Client: The target is a DUF386 domain-containing protein from Bacteroidota.

Target sequence: MIIDSLNNISKYTALHPLFPKAFEYIQNLDIKNLKIGTFPIQNQDIFAIINESAMGTIKDTHLEAHNQYIDIQVPFSKTEMFGWAPRSILRNPLTEYDEIEDIQYFKDHYSFTFELQPENFVIFFPQDAHAPCLGEGNILKLVIKIKVIP

Starting minibinder sequence: REFAELFPPNPYEVPSREQARAVAAQLAEEFPELSEFEIRLLFIFLRAQIRVYRANATPEEHEGFPERAAELKEEAVEIIKEARAAQ

Here is the predicted structure of the unmutated complex.
């Protein structure tokens, strides 16, 4: 897991061959004129999700993990709280892995929670189990999906 | 099967793998011109939008959910078709 300011995002370019393209998209985003939707950026290898998401309580949210894609997440409208745990310690799957949504949910409790402010980002790799959108109301956010193996 | 019935009434319920497959299969049948990847994008958008609608719905808006779900489906398909046309 990587958490930093968007001002520092270029420091992580060497971690994946498609990160330069994904980071360029984020830096060129017109936050004042965001369009909600799901947008291919580079074939199936990179796509963006810009959406309003319903936030939930600890009881309503579960740790999730992905196999096919890396997540870069950026909140826009307010601070987002996340739960996190290393996937390797999870013992209690809630669901089987779903290839259509690229997701598996877990019953395990998070190891810790953290806050992510607007103008900051988080990168979740397949080994990062995370529970996003902890809180009340709705949040406008970006999720970039980057194929693990292009 | 009515499209709205594919979505759980509780917006915070973790979707089953069976539900995800049922939604994807119905979208693929209804929109055979869309690729498997485009169906995935459509499903991701729809699930998020329906979740927001149901989480914020008044009693009257809950009664209108089947019509709203159909509207959201058409809006999402337009977004995908516009993205394809711009390529």
């Amino acid at each position: 897991m990587i958490i930093d300011s968007l001002n520092n995002i270029s420091k992580y370019t060497a971690l994946h061959p498609l990160f330069p393209k994904a980071f360029e998209y984020i830096q060129n985003l017109d936050i004042k004129n965001l369009k909600i939707g799901t947008f291919p950026i580079q074939n199936q290898d990179i796509f963006a999700i810009i959406n309003e998401s319903a936030m939930g309580t600890i009881k309503d949210t579960h740790l999730e993990a992905h196999n096919q894609y890396i997540d870069i997440q950026v909140p826009f409208s307010k601070t987002e709280m996340f739960g996190w745990a290393p996937r390797s310690i999870l013992r209690n799957p809630l669901t089987e892995y779903d290839e259509i949504e690229d997701i598996q949910y877990f019953k395990d409790h998070y190891s810790f929670t953290f806050e992510l402010q607007p103008e900051n980002f988080v990168i979740f790799f397949p080994q990062d189990a995370h529970a996003p959108c902890l809180g009340e109301g709705n949040i406008l956010k970006l999720v970039i999906k980057i194929k693990v193996i292009p | 099967r009515e499209f709205a019935e594919l979505f759980p009434p509780n917006p915070y319920e973790v979707p089953s793998r069976e539900q995800a497959r049922a939604v994807a299969a119905q979208l693929a049948e209804e929109f055979p011109e869309l690729s498997e990847f485009e169906i995935r994008l459509l499903f991701i958008f729809l699930r998020a939008q329906i979740r927001v609608y149901r989480a914020n719905a008044t009693p009257e808006e809950h009664e209108g959910f089947p019509e709203r779900a159909a509207e959201l489906k058409e809006e999402a398909v337009e977004i995908i078709k516009e993205a394809r046309a711009a390529q």

Consultant: All structures and binding changes here are computed predictions, not laboratory measurements.

Client: With the starting design as our reference, do the binder mutations Arg47→Ala and Ala48→Ile improve the fit to the target?

Consultant: No, predicted binding is about the same, so the reference stays. In the binder's third helix, position 47 loses its salt bridge to target Glu101, while Ile48 settles against target Asn51. Binder Arg17 and Arg40 gain hydrogen bonds, so gains may offset the loss.

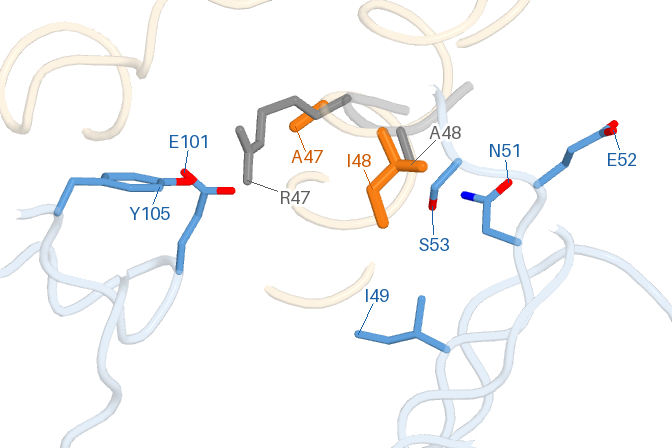
Arg47→Ala and Ala48→Ile near target Asn51 and Glu101, with old side chains gray, new ones orange and target residues blue. These views use one predicted model apiece and draw its polar contacts as dashes; the description keeps to bonds found in a majority of the models.

Client: Is Ile80→Val a favorable mutation?

Consultant: It is predicted to be neutral and is not kept. Either side chain, in the fourth helix, only grazes target Thr38, so trimming a methyl group probably costs little.

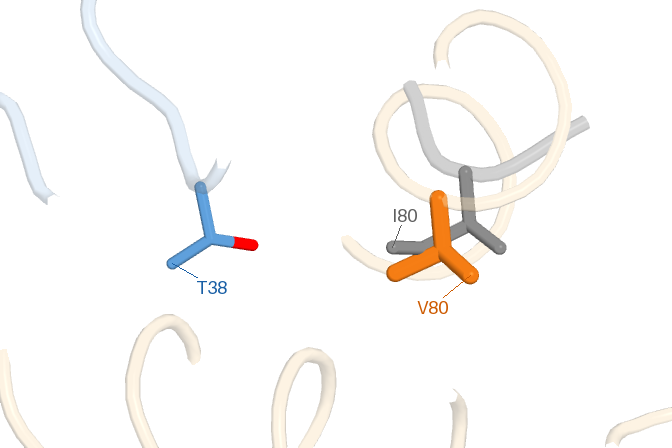
Ile80→Val beside target Thr38.

Client: Does the variant with Arg17→Glu and Ala55→Gly enhance binding?

Consultant: No, it sharply reduces predicted binding and is dropped. In the reference, Arg17 in the second helix forms salt bridges with target Glu96 and Glu99, while Ala55 brushes target Ala54. The variant cannot be placed reliably, so its contacts are unknown. Charge repulsion and a helix loosened by glycine are both plausible causes.

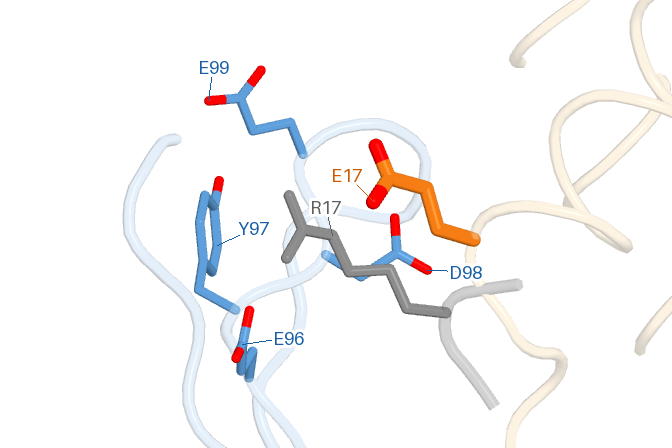
Arg17→Glu with target Glu96, Tyr97, Asp98 and Glu99.

Client: Is Arg17→Glu alone worse at binding than the reference?

Consultant: Yes, it is predicted to be worse, and is also dropped. The salt bridges give way to a negative charge near target Asp98, and binder Arg21 loses its bridge to target Glu99. This acidic loop appears to repel glutamate. The decline is smaller than with the pair, suggesting that Gly55 adds to the harm there.

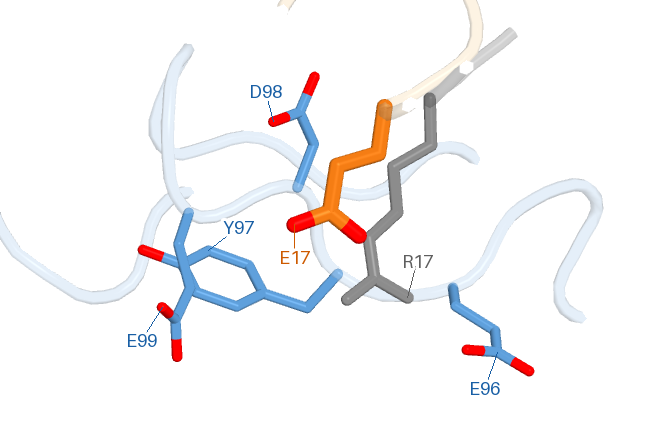
Arg17→Glu beside the target loop from Glu96 to Glu99.

Client: Do Ala48→Asp and Ala55→Gln improve complementarity?

Consultant: No, modelled binding is essentially unchanged, and neither is kept. Asp48 only skims the target, while Gln55 rests against target Ala54. Contacts elsewhere are traded: binder Gln49 gains a hydrogen bond to target Asn51, but binder Tyr12 loses one to the backbone of target Met55.

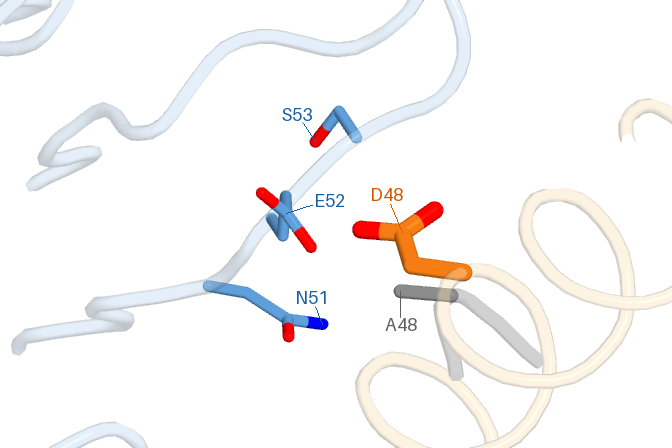
Ala48→Asp near target Asn51, Glu52 and Ser53.

Client: Could you say whether Val52→Leu is favorable?

Consultant: Yes, the prediction is favorable, and this becomes the reference. In the third helix, valine touches target Ser53 and Ala54, whereas leucine meets target Glu52, Ala54 and Asn138. Its longer reach probably suits this strand surface. Binder Gln49 also gains a hydrogen bond to target Asn51.

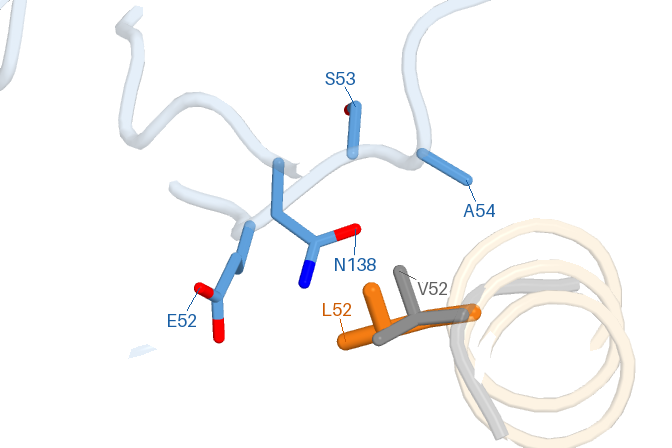
Val52→Leu with target Glu52, Ser53, Ala54 and Asn138.

Client: Does combining Glu36→Ala with Leu52→Val enhance binding?

Consultant: No, it reduces predicted binding, so Leu52 stays. Binder position 36 has no lasting target contact with either residue, while valine gives up target Glu52 and Asn138. Since that reverses the previous gain, the shorter side chain at 52 is the likely cause.

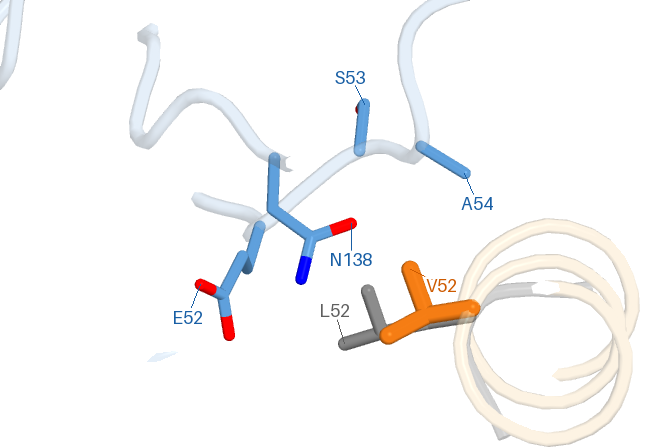
Leu52→Val with target Glu52, Ser53, Ala54 and Asn138.

Client: Is the Ile79→Val variant worse than the reference?

Consultant: No, they are comparable in the predictions, and the reference stands. From the fourth helix, isoleucine lightly touches target Ile36 through Phe39. Valine loses only the faint contact with Phe39.

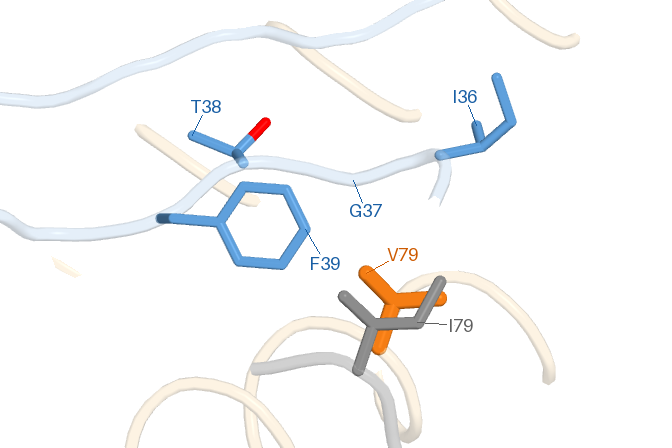
Ile79→Val near target Ile36, Gly37, Thr38 and Phe39.

Client: Does Pro9→Glu improve the interface?

Consultant: No, computed binding hardly moves, so Pro9 remains. Neither residue at this loop position engages the target consistently, which may explain why the added charge is tolerated.

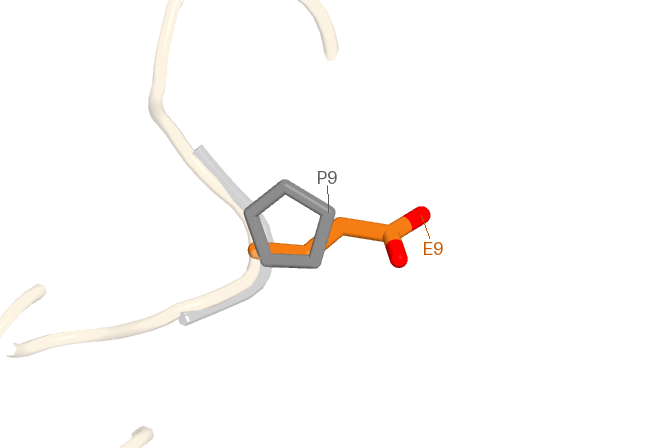
Pro9→Glu, with no target residue near enough to draw.

Client: Are Tyr12→Ser and Arg17→Glu favorable together?

Consultant: No, the pair is predicted to be unfavorable and is discarded. In the binder's loop, serine loses tyrosine's hydrogen bond to the backbone of target Met55 and its contact with target Asp60. Glu17 replaces salt bridges with a like charge near target Asp98 and Glu99. Arg17→Glu already hurts on its own, so Ser12's share is unclear.

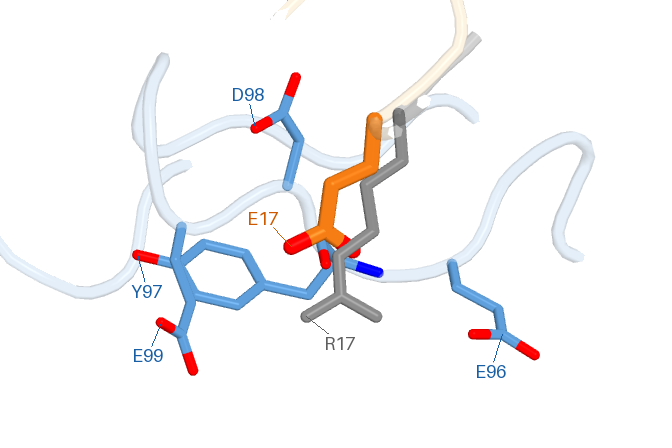
Arg17→Glu near target Glu96, Asp98 and Glu99.

Client: Does Phe45→Leu enhance binding?

Consultant: Yes, it enhances predicted binding and joins Leu52 in the reference. Phenylalanine lies against target Ile36 and Gly37, and leucine keeps only Gly37. However, its third-helix neighbors gain contacts: Phe37 reaches target Pro40, Ile44 meets target Thr38, and Leu41's backbone hydrogen-bonds to that threonine. The smaller side chain may let the helix sit more snugly.

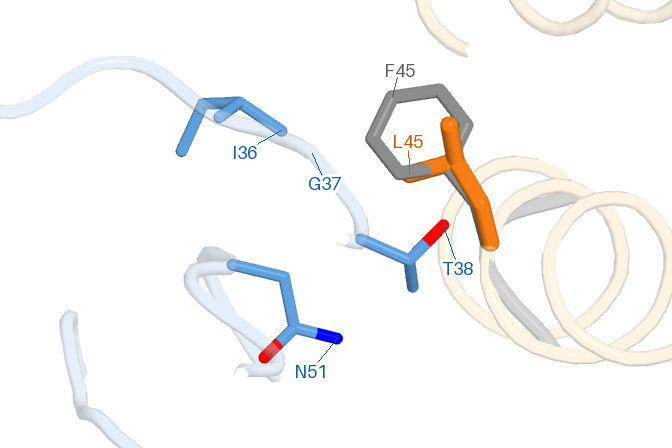
Phe45→Leu with target Ile36, Gly37, Thr38 and Asn51.

Client: Do Tyr12→Gln and Arg47→Lys improve complementarity?

Consultant: No, expected binding is much the same, and neither is adopted. Lysine preserves the salt bridge to target Glu101 but not the hydrogen bond to target Tyr105. Gln12 loses target Met55 and Gly56 and scarcely reaches Asp60, suggesting that tyrosine's contacts are dispensable here.

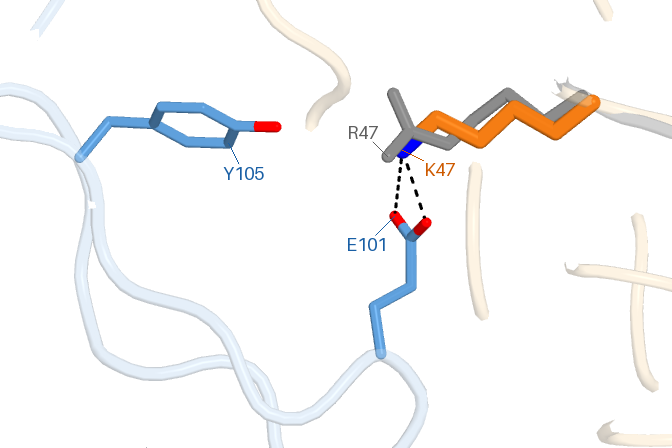
Arg47→Lys beside target Glu101 and Tyr105.

Client: Is pairing Gln49→Arg with Ile79→Arg favorable?

Consultant: It is neither favorable nor harmful in the predictions, so the reference holds. Both arginines turn glancing contacts into packing against target Ile36. Arg49 also hydrogen-bonds to target Asn51, and Arg79 to the Ile36 backbone. The contacts do not explain why no benefit follows.

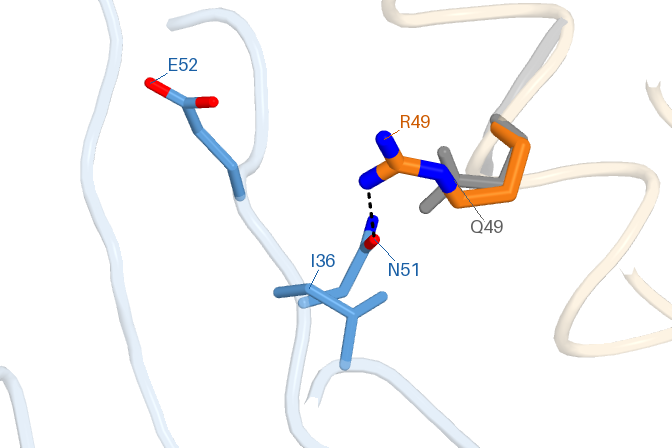
Gln49→Arg near target Ile36, Asn51 and Glu52.

Client: Does the variant with Arg21→Met and Arg47→Val enhance binding?

Consultant: No, modelled binding is practically unaltered, and both arginines stay. Met21 loses the salt bridge to target Glu99, and Val47 loses the one to target Glu101. Binder Arg17 loses its bridge to target Glu96 but now lies against that residue and target Tyr97, which may partly compensate.

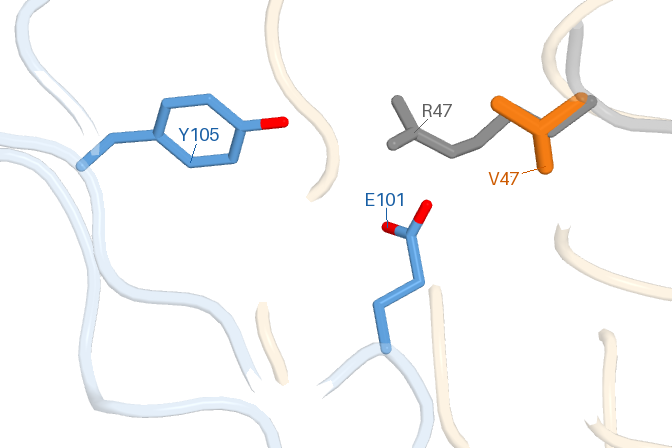
Arg47→Val beside target Glu101 and Tyr105.

Client: Is Phe37→Gln worse at binding than the reference?

Consultant: Yes, it is predicted to be far worse and is rejected. The ring nestles among target Pro40, Asn43, Gln44 and Phe47. With glutamine, the binder shifts, position 37 merely brushes target Lys147, and binder Tyr12 leaves its usual partners. The large nonpolar ring probably anchors the binder in a way a polar amide cannot.

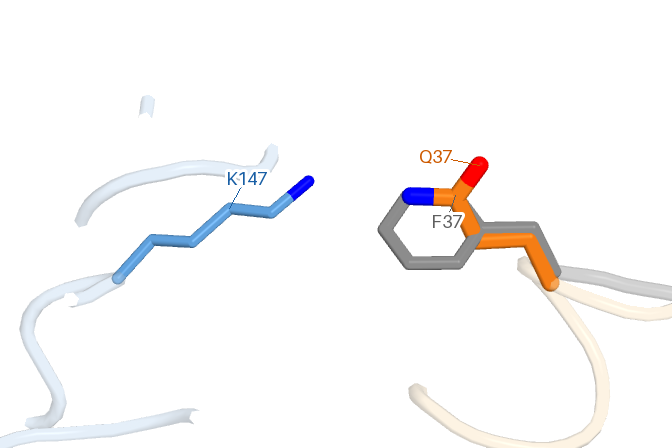
Phe37→Gln near target Lys147, with the old binder superimposed on the new pose.

Client: Do Ala20→Ser and Ala24→Leu improve the fit?

Consultant: Yes, predicted binding improves, and both second-helix mutations enter the reference. Serine's hydroxyl turns a slight contact with target Glu101 into a hydrogen bond, while Leu24 touches target Ile100 less than alanine does. Binder Arg21 gains a salt bridge to target Asp98, though binder Arg17 loses one to target Glu96. The hydrogen bond is a plausible reason, but neither mutation is tested alone.

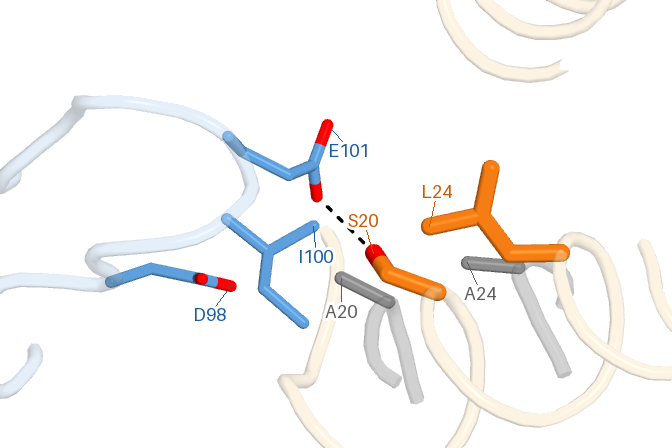
Ala20→Ser and Ala24→Leu with target Asp98, Ile100 and Glu101.

Client: Would you call Arg40→Glu with Gln87→Ile favorable?

Consultant: No, the prediction is strongly unfavorable, and the reference stays. Position 40 loses its hydrogen bond to the backbone of target Ile100, terminal position 87 leaves target Pro40, and the binder shifts. Glutamate may be unwelcome near the acidic loop, but either mutation could contribute.

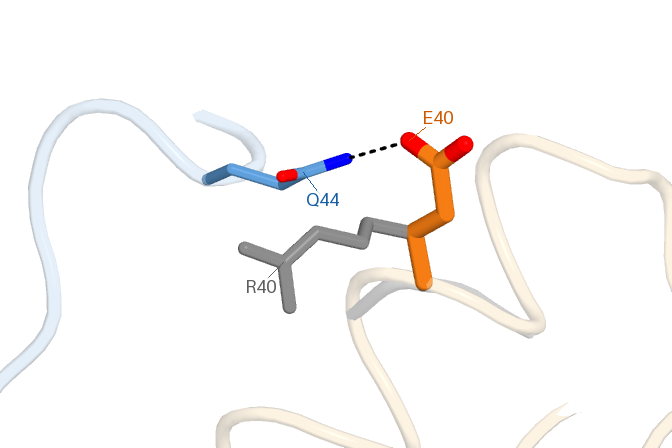
Arg40→Glu near target Gln44, with the old binder superimposed on the new pose.

Client: Which design is best overall?

Consultant: The one carrying Ala20→Ser, Ala24→Leu, Phe45→Leu and Val52→Leu. It is predicted to bind far better than the start, and its interface is modelled with confidence.

Final sequence: REFAELFPPNPYEVPSREQSRAVLAQLAEEFPELSEFEIRLLFILLRAQIRLYRANATPEEHEGFPERAAELKEEAVEIIKEARAAQ

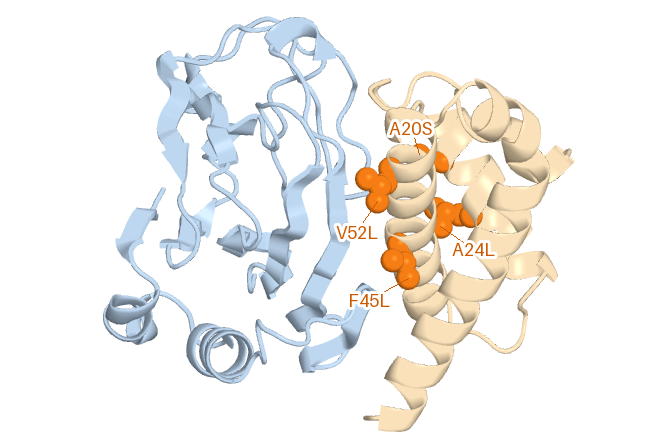
The final complex, with the target pale blue, the binder pale orange and side chains that differ from the start as orange spheres.

Client: What does this target want from a binder?

Consultant: The predictions favor a helix that lays nonpolar side chains along the target's strands. Binder Phe37, Leu41 and Ile44 gather around target Phe47, although only Phe37 is tested by mutation. Fit appears to matter more than bulk, since leucine beats both the larger phenylalanine at 45 and the smaller valine at 52.

Facing the target's acidic loop, Glu96 to Glu101, they favor positive charge and hydrogen-bond donors. The clearest case is binder Arg17, with support from paired mutations for Arg40 and for Ser20 alongside Leu24. Not every salt bridge seems necessary, as binder Arg21 and Arg47 can be replaced together at little predicted cost. The substitutions tried at binder positions 9, 48, 49, 79 and 80 also make little difference.

The predictions argue against glutamate at 17, especially with glycine at 55, against glutamate at 40 combined with isoleucine at 87, and against exchanging the aromatic ring at 37 for polar glutamine.